# Antibody variants against a Lachnospiraceae VbhA domain protein

Target, the antitoxin VbhA domain-containing protein from Lachnospiraceae (residues unprefixed): MNYDKRFSDKAIKYLERVKKAGIENRQELDEISRQAYSDYREGILSEKEYGSIYALLIEYRYPR

Starting antibody Fv (heavy chain H:, light chain L:, each numbered sequentially): VH: EVQLVQSGAEVKKPGESLKISCKGSGYTSTNIVIGWVRQMPGKGLEWMGIIFIEMNAIRYSPSFQGQVTISADKSITTAYLQWSSLKASDTAMYYCARYELLPYVMIPELWGQGTLVTVSS VL: DIVMTQTPLSSPVTLGQPASISCRSSQSLLALDGINLLSWLQQRPGQPPRLLIYEASNRASGVPDRFSGSGAGTDFTLKISRVEAEDVGVYYCMQTLELPSTFGGGTKVEIK

Computed backbone of the complex, before any changes:
Amino acid sequence: MNYDKRFSDKAIKYLERVKKAGIENRQELDEISRQAYSDYREGILSEKEYGSIYALLIEYRYPR
Amino acid sequence: EVQLVQSGAEVKKPGESLKISCKGSGYTSTNIVIGWVRQMPGKGLEWMGIIFIEMNAIRYSPSFQGQVTISADKSITTAYLQWSSLKASDTAMYYCARYELLPYVMIPELWGQGTLVTVSS
Amino acid sequence: DIVMTQTPLSSPVTLGQPASISCRSSQSLLALDGINLLSWLQQRPGQPPRLLIYEASNRASGVPDRFSGSGAGTDFTLKISRVEAEDVGVYYCMQTLELPSTFGGGTKVEIK
């Protein structure tokens, strides 16, 4: 996991939620995606934080 | 002004290597996702793959896996598409696109001007 | 891979008249949250593709409101309410539900 060492607590919680959901819980992965996007639009997550969460979501949503 | 600038047209012979580039300018976000699309002469669009530049995370279309290498240099916000040994069938226009990251989809919002690659003996 | 089929292959239209382009996918593009993961691209002669519509019906930034998208599941439509000379080009649908993303074969819009 490669993220900015100064990621906010909220961003870290998102990354942990993605890992906890795993590749099997597609519904939770989709919910994380919606919530993280909303927080990004509202300025709660930085662009870099959102990008890191998104990249992890892609790896779990499309494992190969 | 935000734009993607691709390297210039190339004329090559079969068996030669080639590396073309796609450089972003106008913003320096670490959250840059670049996709590559092939368009053979007179044909439609083919998705080749994407790279998340900051994480060096790469996904290929199965049709292009092992046929090309996607890479990046994040210090200059540049993505690359590379062949170790070109074939005549690689003759095509190659576009890069920057993806906007929506909750359920990555969409190619911004496009480079294209790089024409011609491979002939 | 999801197969995308566009009709017609060519759509000659009179300037100022509407154009309608159909796209059909081999499987539903409806995501779990009820969003259809279908985009439309425009490629003018000699130019790169340009995003017009995403999520079936949302216009991308800077796209005129004469362009509209509709449809759901496996059946989608792009409409141009009044075709202008600058709308000449090839239009592609593109699915983004799964990787690899796939494109329709294209529909050429031209002024007759």
């Amino acid at each position: 996991m490669n993220y900015d060492k100064r990621f906010s607590d909220k961003a870290i919680k998102y990354l942990e939620r993605v890992k906890k959901a795993g590749i099997e819980n597609r519904q939770e992965l989709d919910e994380i995606s919606r919530q993280a996007y909303s927080d990004y639009r509202e300025g709660i997550l930085s662009e870099k934080e959102y990008g890191s969460i998104y990249a992890l979501l892609i790896e779990y949503r499309y494992p190969r | 002004e935000v734009q993607l600038v691709q390297s210039g047209a190339e004329v090559k012979k079969p068996g030669e290597s080639l590396k073309i580039s796609c450089k972003g300018s106008g913003y320096t976000s670490t959250n840059i996702v670049i996709g590559w699309v092939r368009q053979m002469p007179g044909k439609g669009l083919e998705w080749m793959g994407i790279i998340f530049i900051e994480m060096n995370a790469i996904r290929y279309s199965p049709s292009f896996q092992g046929q090309v290498t996607i890479s990046a240099d994040k210090s200059i916000t540049t993505a690359y598409l590379q062949w170790s040994s070109l074939k005549a069938s690689d003759t095509a226009m190659y576009y890069c696109a920057r993806y906007e990251l929506l909750p359920y989809v990555m969409i190619p919002e911004l496009w480079g001007q294209g790089t024409l690659v011609t491979v002939s003996s | 891979d999801i197969v995308m089929t566009q009709t017609p292959l060519s759509s000659p239209v009179t300037l100022g008249q509407p154009a309608s382009i159909s796209c059909r996918s081999s499987q539903s593009l409806l995501a779990l949250d009820g969003i259809n993961l279908l985009s439309w691209l425009q490629q003018r002669p000699g130019q790169p593709p340009r995003l017009l519509i995403y999520e079936a019906s949302n216009r991308a930034s800077g796209v005129p409101d004469r362009f509209s998208g509709s449809g759901a599941g496996t059946d989608f439509t792009l409409k141009i309410s009044r075709v202008e000379a600058e709308d000449v080009g090839v239009y592609y649908c593109m699915q983004t539900l799964e990787l690899p993303s796939t494109f329709g074969g294209g529909t050429k819009v031209e002024i007759k």

Every verdict on binding here is computed from a predicted structure, and neither structures nor outcomes are measured.

## CDR-H2 and CDR-L1

What does H:Phe52→Asn do to the starting design?

Result: Computed binding is about unchanged. The CDR-H2 ring lies against the target's helical Tyr54, Ala55 and Ile58. Asparagine instead contacts Ala55 and Glu59, hydrogen bonding to Glu59 and the Ala55 backbone. H:Arg59 gains a salt bridge to Glu59, while bonds to Glu47, Tyr54 and Ser33 disappear elsewhere. Gains and losses seem to cancel, and the start remains the incumbent, the best design so far.

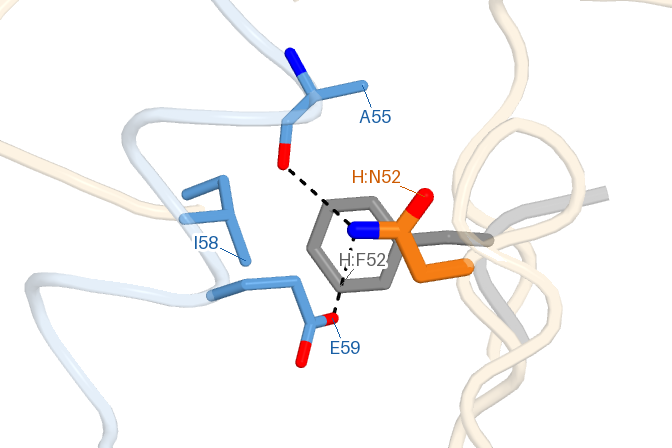
H:Phe52→Asn beside Ala55, Ile58 and Glu59, with the old side chain gray (overlaid on the new pose), the new one orange and target residues blue. Throughout, dashed lines are the polar contacts of just the one model drawn; the text follows the consensus of the predictions, so the two can differ.

How does a mutant pairing H:Arg59→Val with L:Leu32→Tyr fare?

Result: It is about as likely to bind, by the model, and is not kept. Valine gives up arginine's hydrogen bond to the backbone of Tyr62, in a target loop, while the CDR-L1 side chain switches from Arg26 to Arg34. A new bond from the H-bonding backbone of L:Leu99 to Tyr62 may compensate.

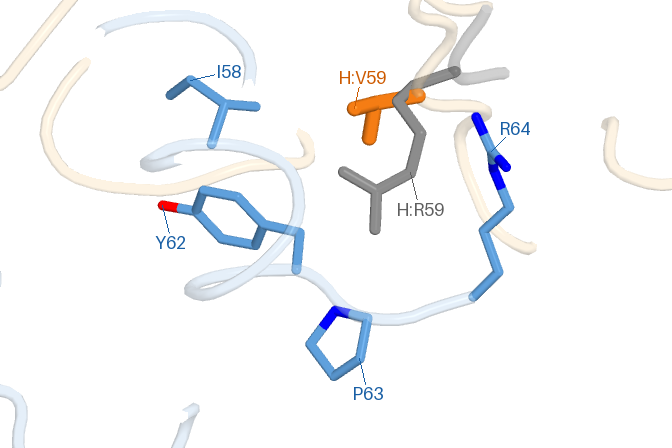
H:Arg59→Val with target Ile58, Tyr62, Pro63 and Arg64.

What about H:Phe52→Ile?

Result: Computed binding stays level, so phenylalanine remains. Of the ring's partners, isoleucine retains only Ala55. New contacts elsewhere, including a salt bridge from L:Glu98 to Arg61, may offset the smaller nonpolar surface.

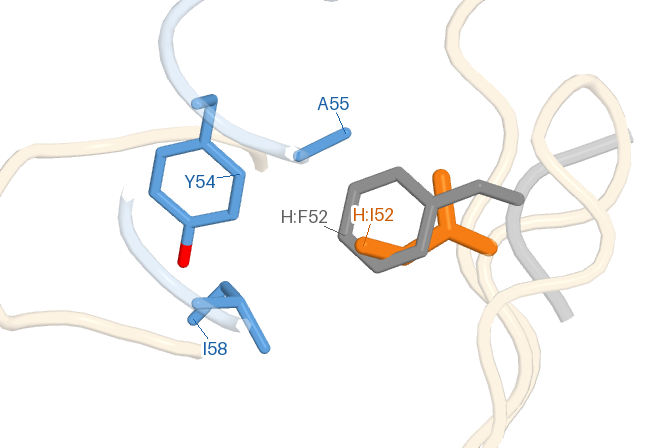
H:Phe52→Ile with target Tyr54, Ala55 and Ile58.

What follows from H:Met55→Tyr, in the same loop?

Result: This mutant is a far better predicted binder and becomes the incumbent. Methionine only grazes Gly51, Ser52 and Ala55, whereas tyrosine rests against them and hydrogen bonds to the side chain and backbone of Ser52. These small residues probably leave a shallow patch on the helix that suits a flat ring with a polar tip. The H:Pro103 backbone also gains a bond to Arg61.

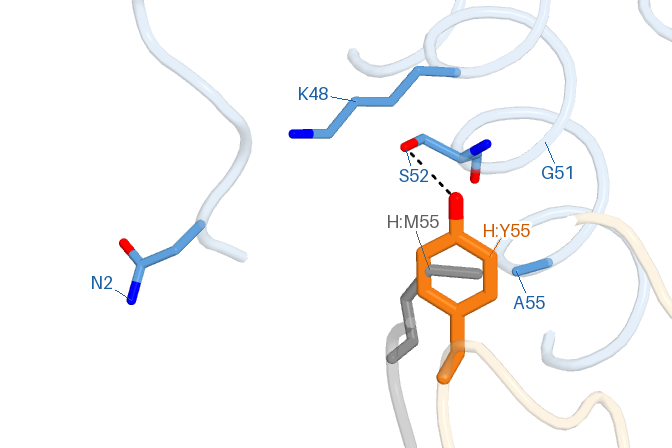
H:Met55→Tyr with target Lys48, Gly51, Ser52 and Ala55.

## Across the heavy-chain loops

With H:Tyr55 in place, what does H:Tyr104→Phe do in CDR-H3?

Result: Computed binding goes down. The ring still meets Asp30 and Arg34, and its backbone gains bonds to Ser33 and Tyr62, but neighbouring H:Pro103 loses its bonds to Ser33 and Arg61. Removing the hydroxyl appears to reseat the loop less favorably.

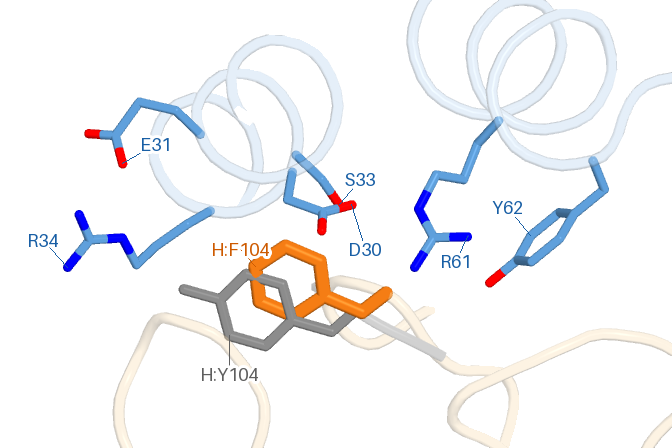
H:Tyr104→Phe with target Asp30, Ser33, Arg34 and Tyr62.

How do H:Ser29→His and H:Asn31→His act together in CDR-H1?

Result: The mutant is far less likely to bind, by the model. In the incumbent, serine hydrogen bonds to Glu47 and asparagine to its backbone. H:His29 finds no lasting partner, and H:His31 leans on Tyr50 and Tyr54 instead. Short polar side chains probably fit Glu47 better, though the substitutions cannot be judged separately.

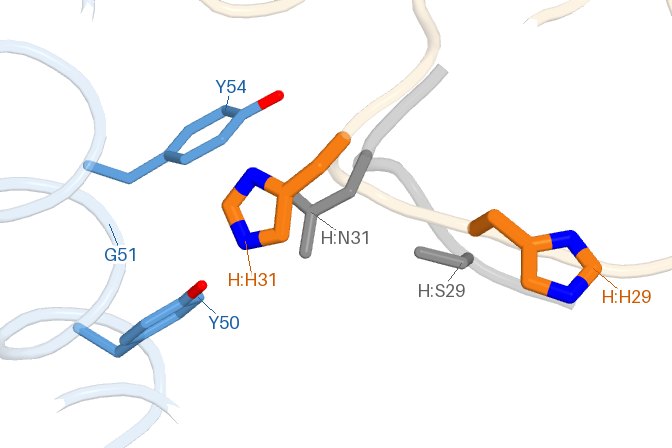
H:Ser29→His and H:Asn31→His with target Tyr50, Gly51 and Tyr54, the old binder overlaid on the new pose.

What is the effect of H:Arg59→Leu in CDR-H2?

Result: Computed binding drops sharply. Leucine touches Tyr62, but its side chain cannot hydrogen bond to that backbone, and H:Tyr55 loses its packing against Ser52. The missing bond may matter more here than in the valine mutant, which had a different background and gained another bond to Tyr62.

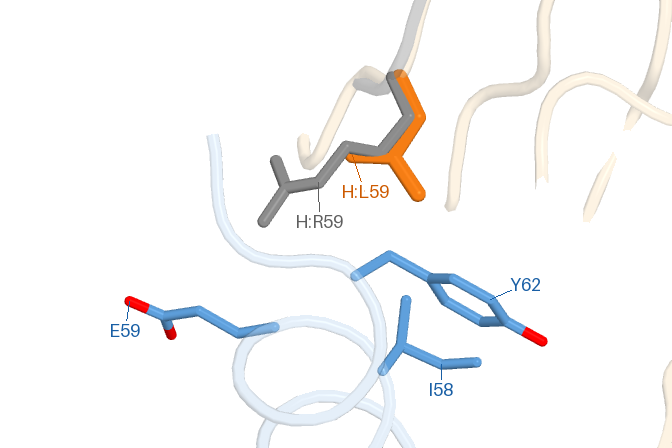
H:Arg59→Leu with target Ile58, Glu59 and Tyr62.

## The light-chain edge

What does the charge reversal L:Asp33→Lys do in CDR-L1?

Result: Computed binding hardly moves, and the incumbent stands. Lysine brings a positive charge near Arg34. However, aspartate's starting salt bridge with that arginine has already faded to a slight contact in the incumbent, so there may be little to lose.

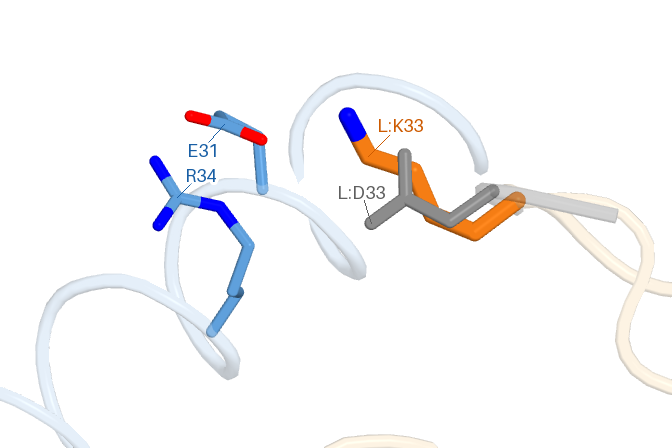
L:Asp33→Lys with target Glu31 and Arg34.

How does L:Leu99→Tyr in CDR-L3 compare?

Result: It makes a poorer predicted binder. Either side chain sits against Tyr62, and the L:Leu97 backbone gains a bond to Arg26, so the contacts do not explain the decline.

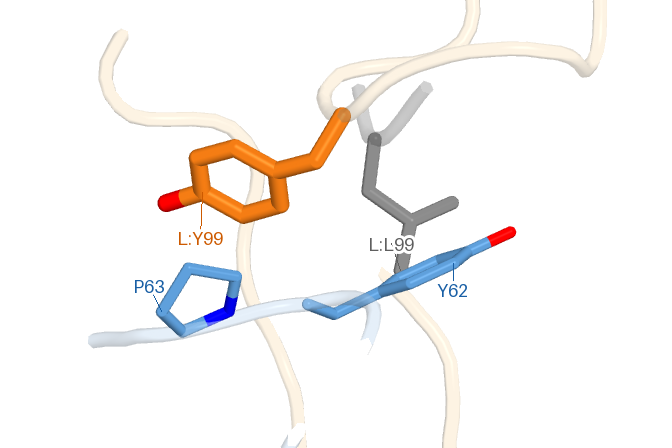
L:Leu99→Tyr with target Tyr62 and Pro63.

And the nearby L:Leu97→Val?

Result: The mutant is about equally likely to bind, by the model, and is set aside. Both side chains merely skim Arg26 and Tyr62, suggesting a peripheral role. Added light-chain contacts with Glu31 and Tyr62 bring no clear benefit.

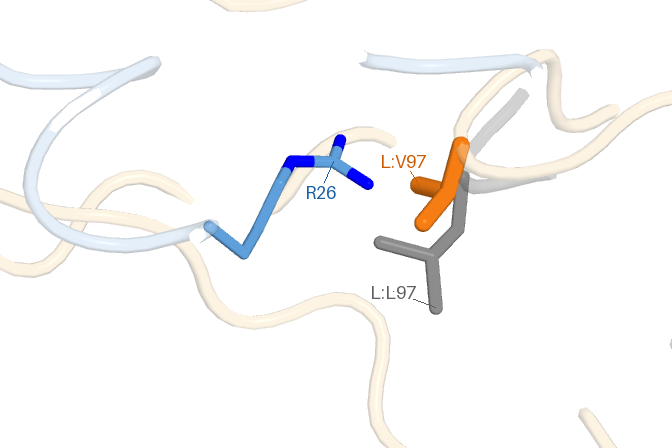
L:Leu97→Val with target Arg26.

## Around target Tyr54 and Ile58

What happens when CDR-H3 takes both H:Leu101→Pro and H:Met106→Leu?

Result: Computed binding falls steeply. Proline keeps the Tyr54 contact and adds a backbone bond to Tyr50. H:Leu106, however, loses methionine's reach to Ile58 and scarcely meets Tyr54, while H:Pro103 lets go of its bonds to Ser33 and Arg61. Either substitution could be responsible.

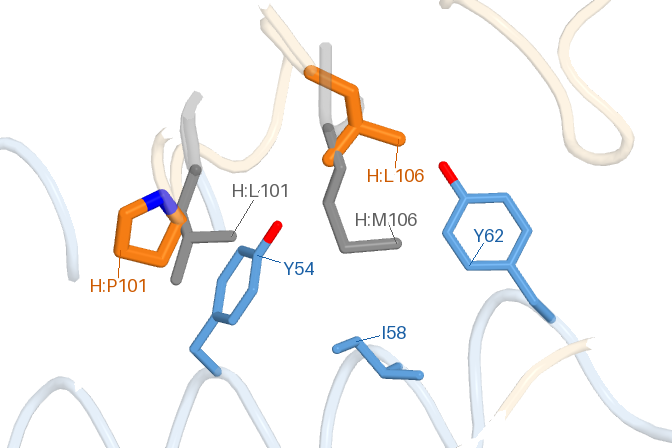
H:Leu101→Pro and H:Met106→Leu with target Tyr54, Ile58 and Tyr62.

What does H:Leu101→Pro do alone?

Result: It too gives a far poorer predicted binder. Proline contacts Tyr50 as well as Tyr54, but H:Phe52 leaves Ile58, and backbone bonds to Glu47 and Ser33 vanish. Proline restricts backbone geometry, so it may distort the loop at a cost that local contacts cannot repay.

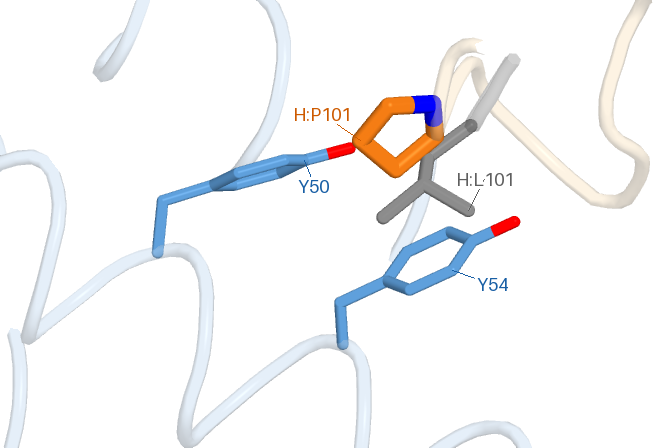
H:Leu101→Pro with target Tyr50 and Tyr54.

How does the single substitution H:Met106→Ile fare?

Result: By the model, this mutant is much less likely to bind. Methionine spans Tyr54 and Ile58, whereas isoleucine reaches only Tyr54, and the H:Pro103 bonds to Ser33 and Arg61 are lost again. As leucine also misses Ile58, the site seems to suit a long, unbranched side chain.

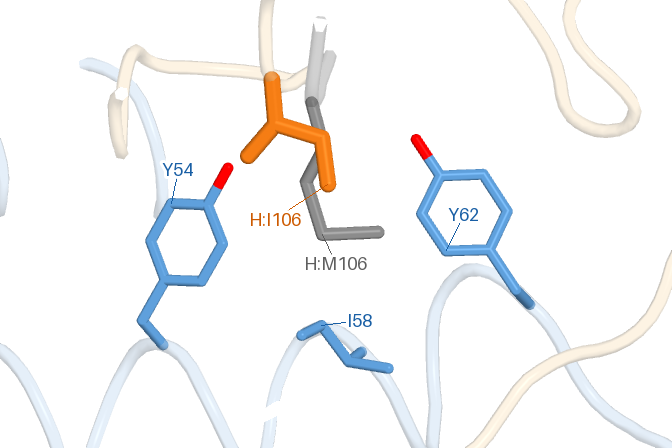
H:Met106→Ile with target Tyr54, Ile58 and Tyr62.

What comes of combining H:Asn31→Ser and H:Phe52→Leu?

Result: Computed binding goes down a long way. The shorter serine loses the bond to the Glu47 backbone, and leucine holds Tyr54 and Ala55 but releases Gly51 and Ile58. CDR-H3 also loses bonds to Tyr54, Ser33 and Arg61. Earlier tolerance of H:Phe52 substitutions casts suspicion on the serine, but those mutants lacked H:Tyr55, so the cause stays open.

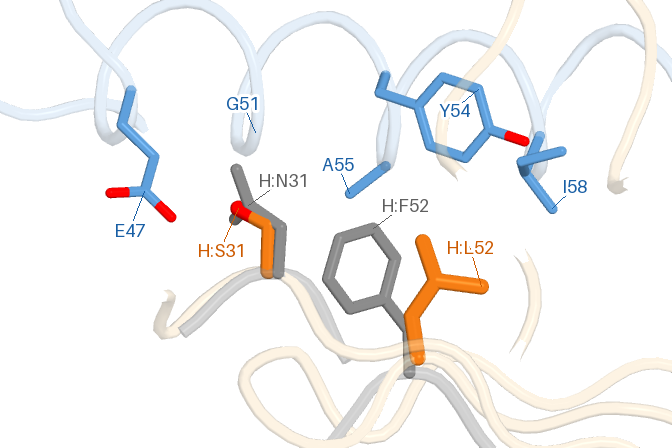
H:Asn31→Ser and H:Phe52→Leu with target Glu47, Gly51, Tyr54, Ala55 and Ile58.

What comes of pairing H:Ala57→Val with L:Leu32→Ala?

Result: The mutant is more likely to bind, by the model, and both substitutions enter the incumbent. In CDR-H2, alanine hardly reaches Glu59, while valine fits against both Ile58 and Glu59. The trimmed light-chain residue keeps its Asp30 contact. Filling a gap beside the helix is a plausible explanation, though valine is not tested alone.

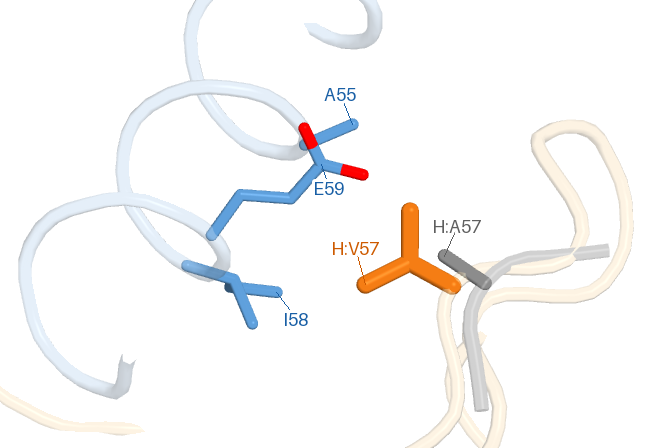
H:Ala57→Val with target Ala55, Ile58 and Glu59.

## Near the target's C-terminal loop

How does this incumbent respond to H:Ile58→Pro with H:Tyr104→Leu?

Result: It becomes a much poorer predicted binder. Proline loses isoleucine's faint contact with Arg64. H:Leu104 abandons Asp30 and Arg34 for Ser33, Tyr54, Leu57, Arg61 and Tyr62. The pose shifts, H:Asn31 loses its Glu47 bond, and H:Phe52 leaves Gly51 and Ala55. That disruption probably outweighs the new contacts, whichever substitution drives it.

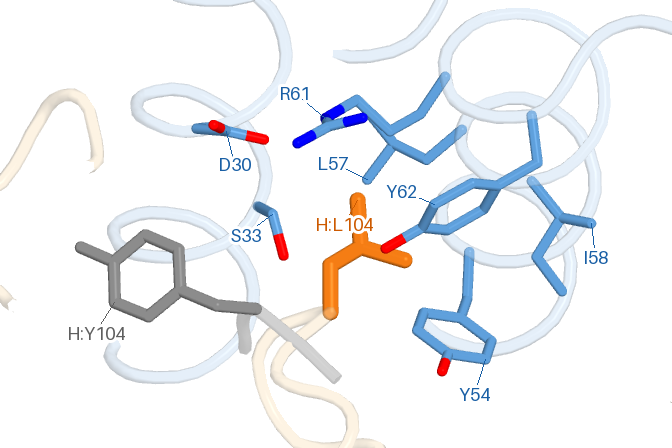
H:Tyr104→Leu with target Asp30, Ser33, Tyr54, Leu57, Arg61 and Tyr62.

What about H:Ile58→Tyr with H:Arg59→His?

Result: Computed binding declines. Tyrosine lies along Arg64 and hydrogen bonds to it. Histidine still touches Tyr62 and removes the close approach of like charges at Arg64, but lacks arginine's bond to the Tyr62 backbone. That loss may dominate, echoing the H:Leu59 mutant, although the pair cannot prove it.

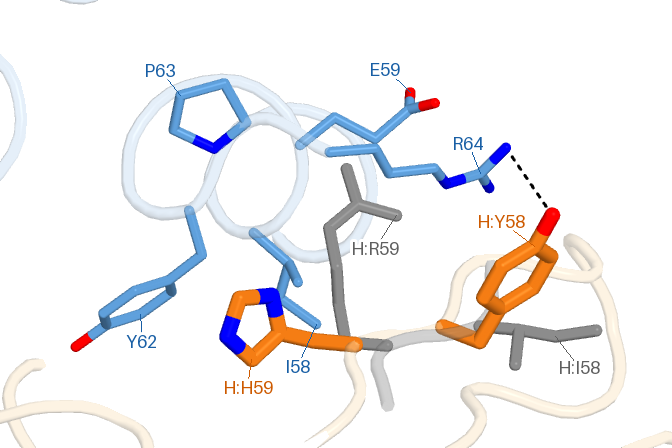
H:Ile58→Tyr and H:Arg59→His with target Glu59, Tyr62, Pro63 and Arg64.

What does H:Val105→Ala do in CDR-H3?

Result: Computed binding goes up, and this mutant becomes the incumbent. Valine only brushes Tyr54, and alanine makes similarly light contact with Tyr54 and Tyr62. A smaller residue might ease the loop's fit, but the contacts do not explain the gain.

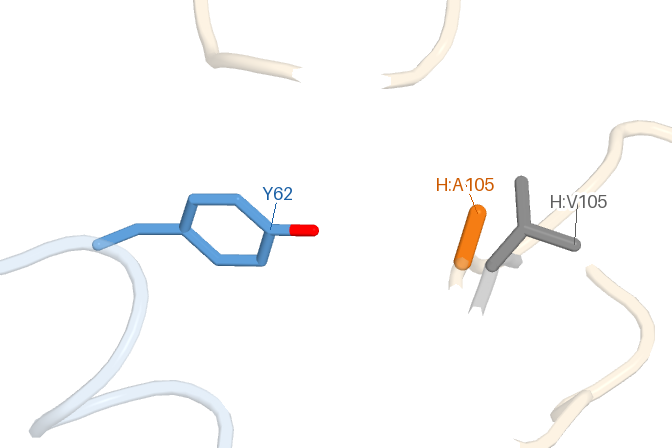
H:Val105→Ala with target Tyr62.

## The whole interface

The best design overall carries H:Met55→Tyr, H:Ala57→Val, H:Val105→Ala and L:Leu32→Ala. It is a far better predicted binder than the start, with a confidently modelled interface.

Its sequence: VH: EVQLVQSGAEVKKPGESLKISCKGSGYTSTNIVIGWVRQMPGKGLEWMGIIFIEYNVIRYSPSFQGQVTISADKSITTAYLQWSSLKASDTAMYYCARYELLPYAMIPELWGQGTLVTVSS VL: DIVMTQTPLSSPVTLGQPASISCRSSQSLLAADGINLLSWLQQRPGQPPRLLIYEASNRASGVPDRFSGSGAGTDFTLKISRVEAEDVGVYYCMQTLELPSTFGGGTKVEIK

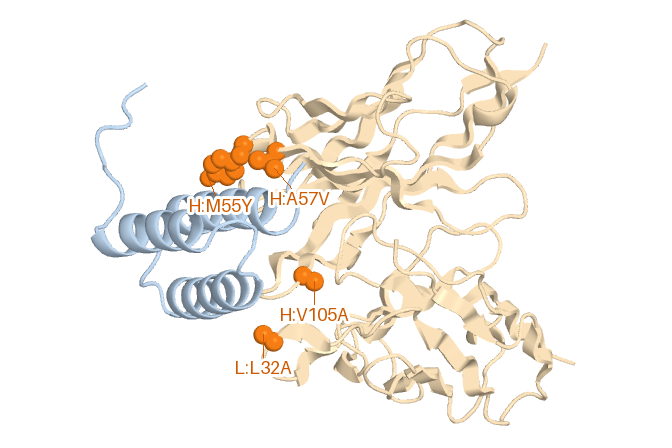
The final complex, with the target pale blue, the binder pale orange and side chains that differ from the start as orange spheres.

The predictions favor a heavy chain that covers the target helix from Glu47 to Glu59. The clearest gain comes from H:Tyr55, whose ring lies over Gly51, Ser52 and Ala55 while its hydroxyl forms hydrogen bonds. Nonpolar side chains continue the surface: H:Leu101 on Tyr54, flexible H:Met106 across Tyr54 and Ile58, and H:Val57 on Ile58 and Glu59. H:Phe52 joins them, though it is replaceable in the starting design.

Around this core, they favor short polar H:Ser29 and H:Asn31 at Glu47, H:Arg59 as a donor to the Tyr62 backbone, and H:Tyr104 against Asp30 and Arg34. CDR-H3 does best with small H:Ala105 and with the H:Pro103 backbone bonded to Ser33 and Arg61. The light chain is more tolerant, although L:Leu99 is preferred to tyrosine.

The predictions argue against proline in place of H:Leu101, branched replacements for H:Met106, removing the H:Tyr104 hydroxyl, and trading the bonds to the Glu47 or Tyr62 backbone for packing alone.